Interviewer: The target is a helix-turn-helix family protein from Desulfosporosinus sp. OT: MEYISCGDEMNRIQEIMDKHGWKQKDLARMTRLDQGDISRYINEKVDISLRNAQKISKATGYPTDYIWPIK

The starting binder is an antibody Fv: VH: QVQLVESGGGLIQPGGSLRLSCAASGFTFSSYAMSWVRQAPGKGLEWVSVIYFNGDTSYADSVKGRFTISRDNSKNTLYLQMNSLRAEDTAVYYCARQGHILGVLVYWGQGTLVTVSS VL: QSALTQPPSASGSPGQSVTISCTGTSSDEDDYIFVSWYQQHPGKAPKLMIYEVSKRQSGVPDRFSGSKSGNTASLTVSGLQAEDEADYYCSSPIFSEDTIVFGGGTKLTVL

Backbone model:
């Protein structure tokens, strides 16, 4: 399973949530991901699998390369 | 200004095929998910399909296996290939630009009529 | 299976308020968390009015408002005007199915 690396690249998940007034619980419902994992992805505590990144992308309406910018 | 213009509707017999097009302008087409929504004459709205910016798709059960949504980002065009058409597919077909949540359809075209009749 | 139920009609006199309901029947607890409302005049394409339950789309008058309680979303049109006479549809994403459902529509008549 491929992963999007954390630590070296800032994701825009919190920026997107702030723009729309979404809370972590809303994103968890939208993606059907665990809320604790959502928090860890936002804060880059763990790498996110490509499958879970695509769930976030589809649920939020933002492309994966916007949420996780290419260097 | 955002514009969506559908074309390709017409009269077709049951079992036939038809391809709809939706020409988009006034926005960065490749950045948005796009949907088809249909409305049978005198009836309500029915969502048909979505295509995401990464090419992933989803379909209403009523059209799965018969309809294929696609996009050509170089031409700013959304497509709906409709095969094995049935009388119940008779409707005005709208293309719509999705917002940031699945099912929030912000801009709509004026529609193209598909009539499936013997 | 997922469905949204709306009353087939609603009516009010100019200046009054009317509320249109939209009730979900899905068994998935995460369904129906975001509801949108569309207005459609005869012969015209639908127009987005309300999204994410209560957010007004740009250009929509503040006399249109949305709310939700449990599985029921509501569109309230206050200060009714003749131009508000139209069909109104609710919709919701069904995240568990990766699909979208529309309600059956409500014809709003301004008396």

How does it sit?

Designer: VH Tyr52 and VH Asp56 meet target Lys58, VH Phe53 covers target Gly61 through Pro63, and VH His100 and VH Ile101 reach target His20, Tyr62 and Trp22. VL Phe34 and VL Phe95 rest against target Met30. All structures and outcomes here are computed, not measured. Numbering is sequential along each chain, and residues without VH or VL are the target's.

Interviewer: Tell me what VH Leu102Pro does to affinity.

Designer: Lowers it, by prediction. The CDR-H3 leucine grazes Ala59, while proline reaches Trp22 and Met30. However, VH Ile101 loses Trp22, and VH His100 loses His20 and alters its bond to Gly61. Proline's rigidity may distort the loop.

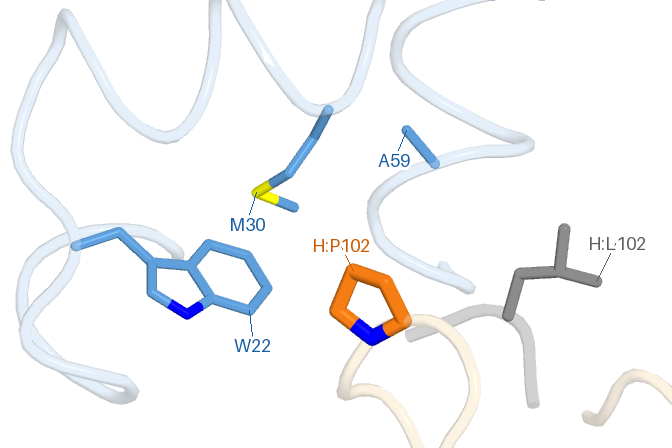
VH Leu102Pro, old side chain gray and new orange, with target Trp22, Met30 and Ala59 in blue. In every panel, a dashed line is a polar contact in that particular model; the text goes by what most predictions agree on, which may be fewer bonds.

Interviewer: Would VL Phe95Gly be a step backward?

Designer: Yes, predicted binding worsens greatly. Glycine removes the CDR-L3 ring lying against Met30, and no reliable placement emerges, so that hydrophobic contact may be an anchor.

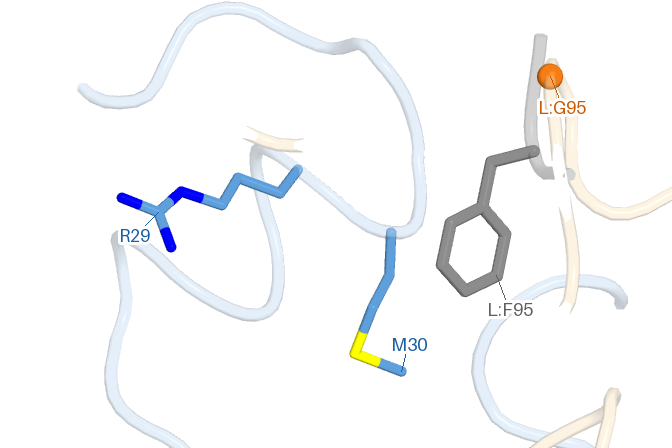
VL Phe95Gly laid onto the earlier pose, near target Arg29 and Met30.

Interviewer: Would you keep VL Asp30Gln or drop it?

Designer: Either way; modelled binding hardly shifts. Glutamine in CDR-L1 leans on Arg29, which aspartate only brushes, but VL Ser96 loses Arg32. The starting design remains the incumbent.

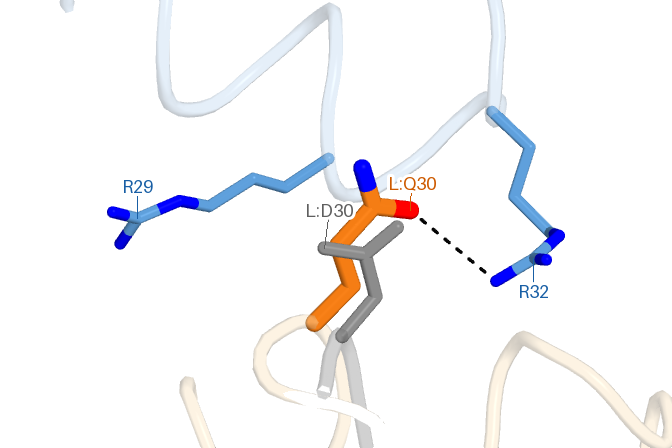
VL Asp30Gln beside target Arg29 and Arg32.

Interviewer: How does VH Ile101Leu change affinity?

Designer: It is predicted to raise it, making this the incumbent. Leucine keeps Trp22 and adds Met30, perhaps because it branches farther from the backbone. The VH His100 side chain also gains a hydrogen bond to Gly61's backbone, though VH Asp56 loses its packing against Lys58.

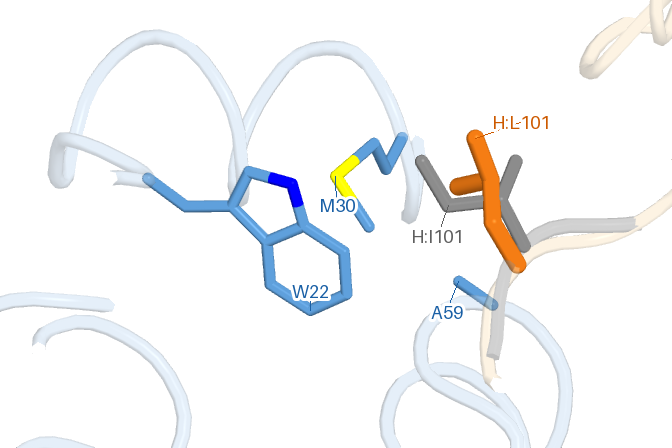
VH Ile101Leu with target Trp22, Met30 and Ala59.

Interviewer: True or false: VH Phe53His would boost affinity.

Designer: False; computed affinity stays about level, and the incumbent stands. This CDR-H2 position gives up Tyr62 and Pro63 for a hydrogen bond to Ser57, apparently an even trade.

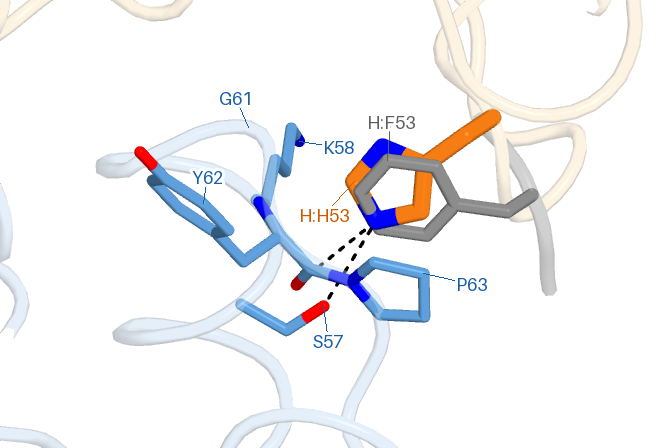
VH Phe53His with target Ser57, Gly61, Tyr62 and Pro63.

Interviewer: What would you expect from VH Phe53Tyr with VH Leu101Phe?

Designer: Expect weaker binding. The tyrosine hydrogen-bonds to Ser57 and Thr64's backbone but leaves Gly61 and Tyr62. The new phenylalanine keeps Trp22 and Met30 and adds a backbone bond to Thr60, while VH His100 loses His20. Lost packing may outweigh the added bonds, though neither substitution is isolated.

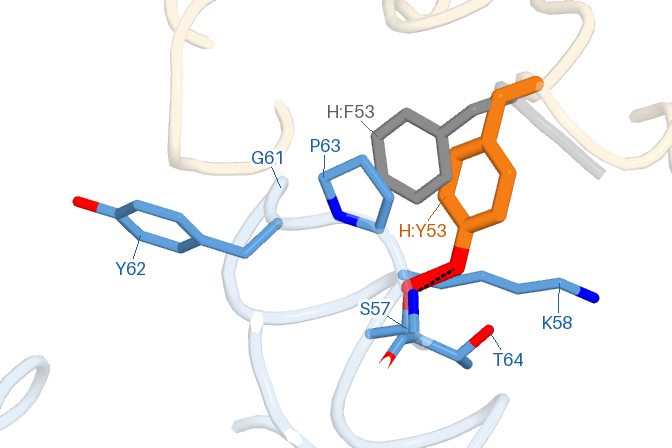
VH Phe53Tyr with target Ser57 and Gly61 through Thr64.

Interviewer: Tell me what VH His100Trp does to affinity.

Designer: Lowers it, in the model. Both rings contact His20 and Tyr62, but tryptophan lacks histidine's hydrogen bond to Gly61's backbone, which probably matters more than bulk.

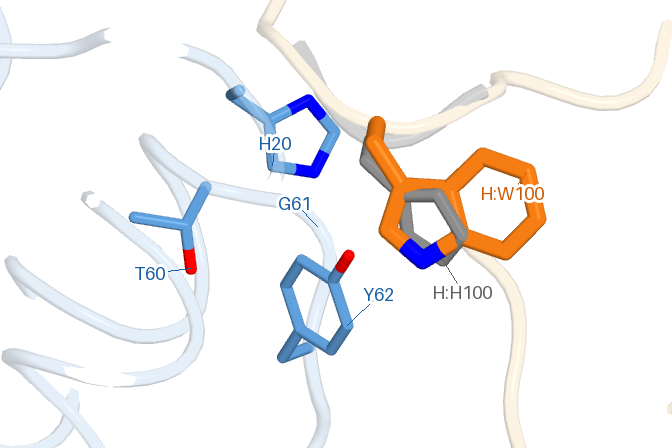
VH His100Trp with target His20, Gly61 and Tyr62.

Interviewer: Would VH Asp56Phe with VH Leu101Met be a step backward?

Designer: Yes, predicted binding worsens sharply, with no dependable arrangement to inspect. One substitution removes the salt bridge to Lys58; the other replaces the leucine against Trp22 and Met30 with a more flexible side chain. Either could contribute.

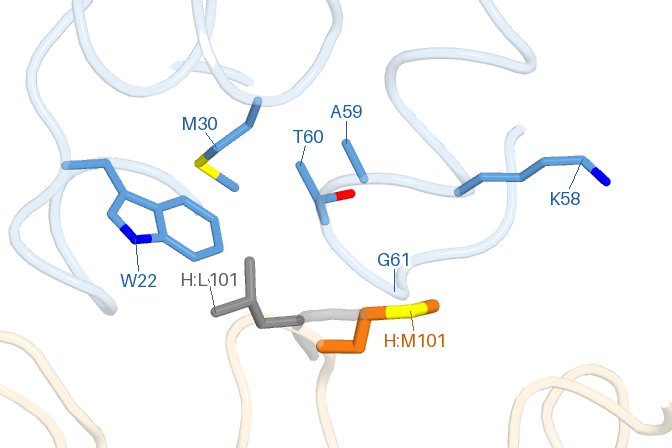
VH Leu101Met with target Trp22, Met30 and Thr60.

Interviewer: Would you keep VH Asp56Trp or drop it?

Designer: Drop it; modelled binding suffers. Tryptophan lies against Gln54 and Lys58, but that seems a poor exchange for pairing with the lysine's positive charge.

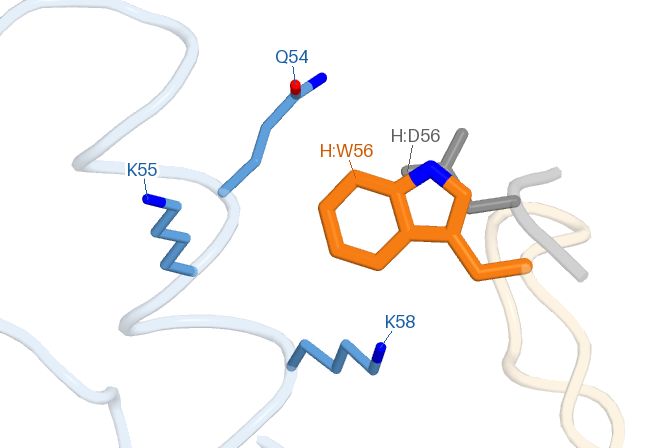
VH Asp56Trp near target Gln54, Lys55 and Lys58.

Interviewer: How do VL Ser96Lys and VL Asp98Tyr together change affinity?

Designer: They raise predicted affinity, and both join the incumbent. In CDR-L3, lysine retains serine's contact with Arg32, and tyrosine lies along Lys58, which aspartate hardly reaches. VH Leu101 and VH Leu102 gain backbone hydrogen bonds to Thr60 and Ala59 respectively, though VH His100 loses His20. CDR-H3 may be better seated, but the credit belongs to the pair.

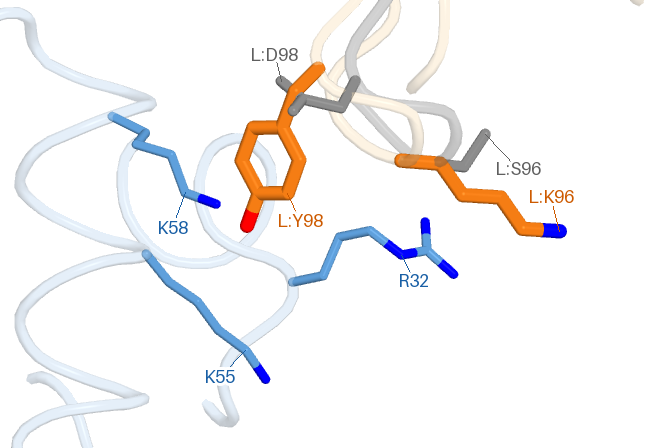
VL Ser96Lys and VL Asp98Tyr with target Arg32, Lys55 and Lys58.

Interviewer: True or false: VL Asp30Ser with VL Phe34Tyr would boost affinity.

Designer: False; computed affinity stays roughly level, so neither carries forward. Serine forfeits the salt bridge that aspartate now makes with Arg29, while tyrosine keeps its packing and hydrogen-bonds to Trp22. The effects may cancel.

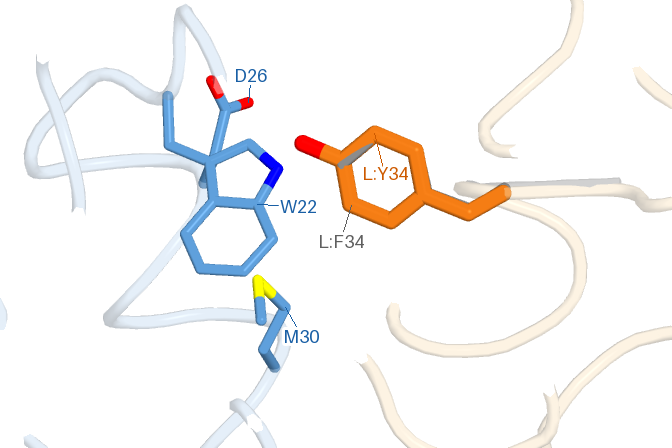
VL Phe34Tyr with target Trp22, Asp26 and Met30.

Interviewer: What would you expect from VH Asn54Thr with VL Phe34Tyr?

Designer: Expect weaker binding. Threonine loses asparagine's hydrogen bond to Gln54, perhaps for lack of reach. Here the tyrosine keeps Met30 but loses Trp22, so both sites give something up.

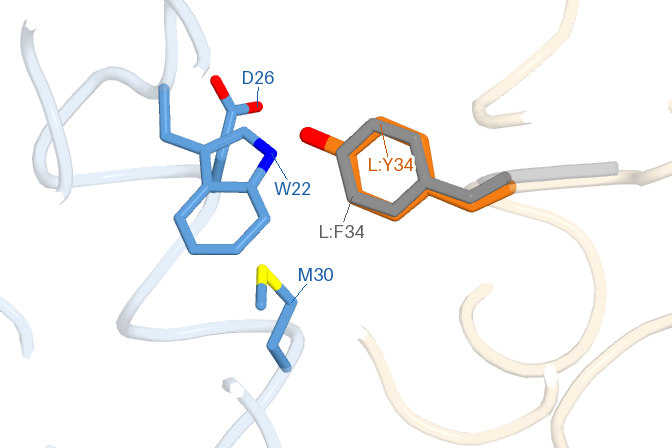
VL Phe34Tyr beside target Trp22, Asp26 and Met30.

Interviewer: Tell me what VH Tyr52Asp with VL Asp30Glu does to affinity.

Designer: Lowers it, as modelled. Despite its opposite charge, the new aspartate scarcely reaches Lys58, where the ring rests in the incumbent. Glutamate moves the salt bridge from Arg29 to Arg32, VL Lys96 sits close to that arginine's like charge, and VH Leu102 loses packing against Ala59. Any of these could hurt.

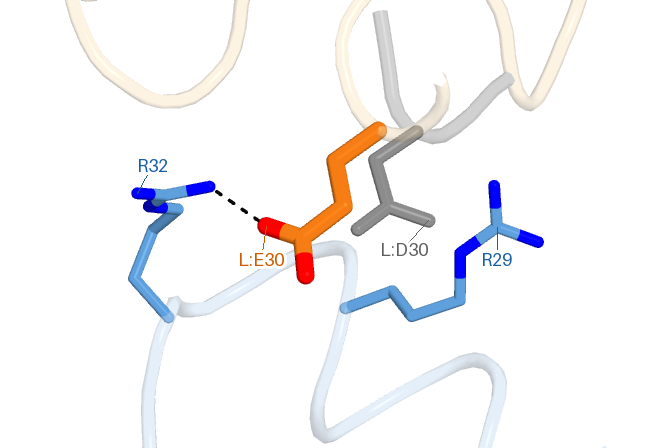
VL Asp30Glu with target Arg29 and Arg32.

Interviewer: Would VH Leu101Tyr with VL Lys96Ser be a step backward?

Designer: Yes, predicted binding worsens. Tyrosine keeps Trp22 and Thr60 but loses Met30, while serine still touches Arg32. Packing around Ala59 and the salt bridge to Arg29 also disappear. The larger ring may fit poorly, though it isn't changed alone.

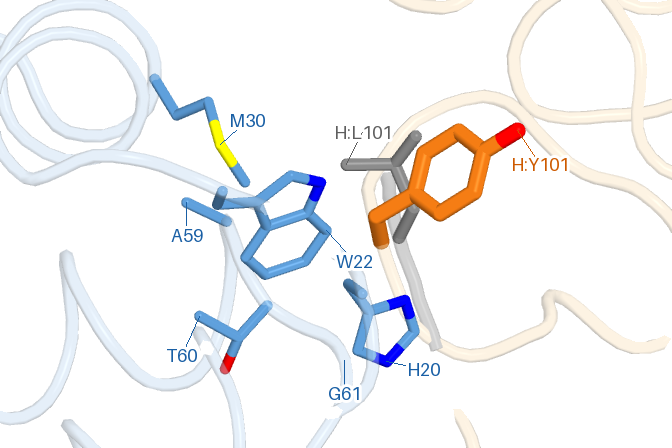
VH Leu101Tyr with target Trp22, Met30, Ala59 and Thr60.

Interviewer: Would you keep VH Gln98Met with VL Lys96Ser?

Designer: Either way; computed binding barely moves, and the incumbent stays. Methionine, like glutamine, only skims the target, and serine maintains the Arg32 contact. This hints that VL Lys96 is dispensable, unless methionine compensates.

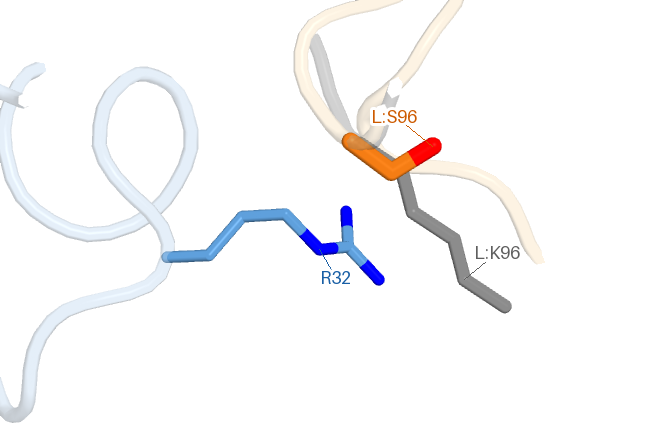
VL Lys96Ser beside target Arg32.

Interviewer: How do VH Tyr52Trp and VL Phe34Tyr change affinity?

Designer: They are predicted to raise it, and both enter the incumbent. Tryptophan stays against Lys58 and adds a hydrogen bond to its backbone. Tyrosine keeps Met30 and trades packing against Trp22 for a hydrogen bond. Since VL Phe34Tyr brings no gain in its other pairings, tryptophan may matter more, but no design isolates it.

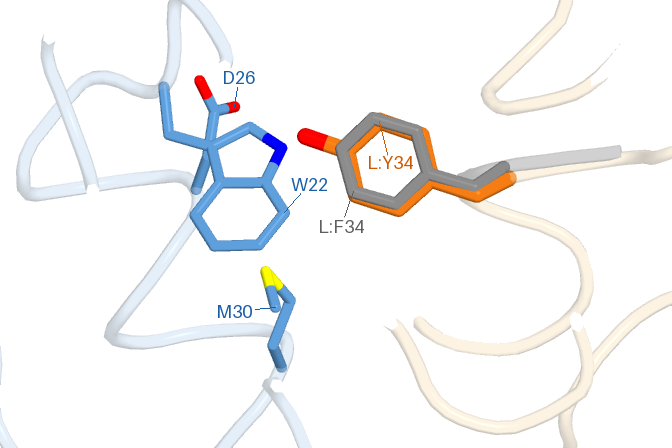
VL Phe34Tyr near target Trp22, Asp26 and Met30.

Interviewer: True or false: VH Phe53Leu with VL Phe95Tyr would boost affinity.

Designer: False; modelled affinity goes down, and the binder sits differently. VH position 53 leaves Gly61 through Pro63 for Lys19 through Gly21. VL position 95 leaves Met30 and Ala59 for Gly61 through Pro63 and Tyr66. One or both phenylalanines may help set the orientation.

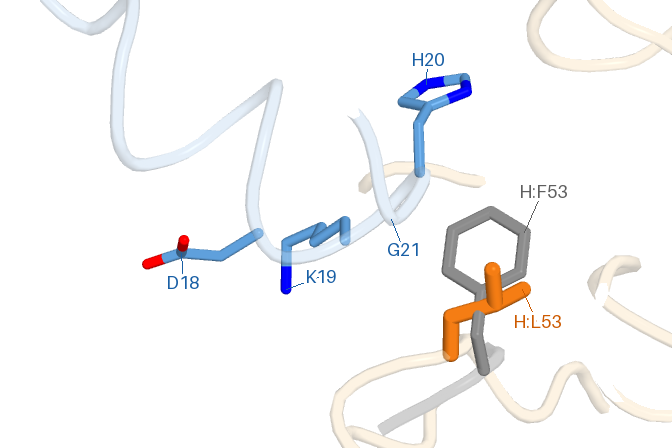
VH Phe53Leu, with the old binder laid onto the new pose, near target Lys19, His20 and Gly21.

Interviewer: What would you expect from VH Leu102Glu with VL Lys55Asn?

Designer: Expect much weaker binding. Glutamate keeps Ala59 and forms a salt bridge with Arg32, but asparagine loses lysine's bond to His20's backbone. The binder shifts, losing hydrogen bonds to Lys58 and Thr60 and contact with Pro63. One new charge pair apparently cannot repay those losses.

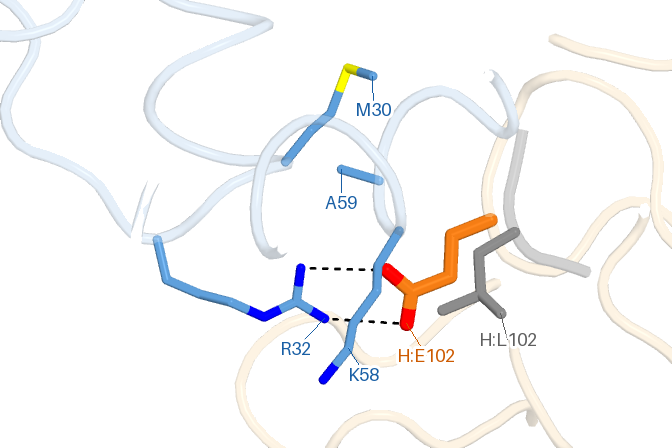
VH Leu102Glu with target Met30, Arg32, Lys58 and Ala59.

Interviewer: Which design comes out best?

Designer: The one carrying VH Tyr52Trp, VH Ile101Leu, VL Phe34Tyr, VL Ser96Lys and VL Asp98Tyr. It is predicted to bind far better than the start, with a confidently modelled interface: VH: QVQLVESGGGLIQPGGSLRLSCAASGFTFSSYAMSWVRQAPGKGLEWVSVIWFNGDTSYADSVKGRFTISRDNSKNTLYLQMNSLRAEDTAVYYCARQGHLLGVLVYWGQGTLVTVSS VL: QSALTQPPSASGSPGQSVTISCTGTSSDEDDYIYVSWYQQHPGKAPKLMIYEVSKRQSGVPDRFSGSKSGNTASLTVSGLQAEDEADYYCSSPIFKEYTIVFGGGTKLTVL

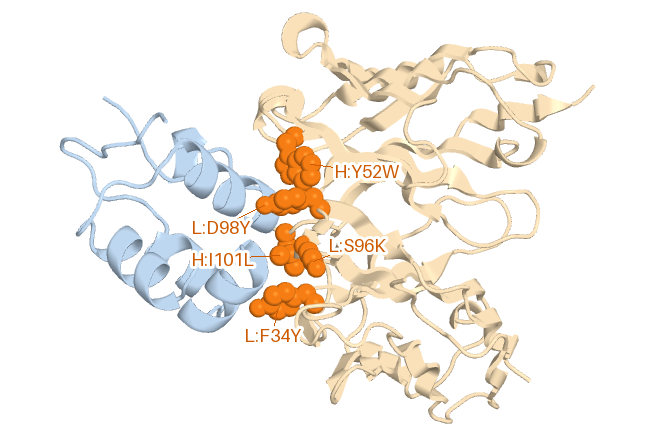
The whole final complex, target pale blue and binder pale orange, with side chains that differ from the start as orange spheres.

Interviewer: What does this target want from a binder?

Designer: The predictions favor hydrophobic cover over Trp22 and Met30, from VH Leu101, VL Phe95 and an aromatic ring at VL position 34. Around Lys58 they favor rings, VH Trp52 and VL Tyr98, plus the negative charge of VH Asp56. Along Ala59 through Gly61 they favor hydrogen bonds from the CDR-H3 backbone and the VH His100 side chain, with phenylalanine or histidine nearby at VH position 53. VL positions 30 and 96 appear more tolerant.

They disfavor proline at VH position 102, tryptophan at VH positions 56 or 100, and stripping the ring from VL Phe95. Paired substitutions also caution against aromatics at VH position 101, acids at VH positions 52 or 102, and giving up the hydrogen bonds of VH Asn54 or VL Lys55.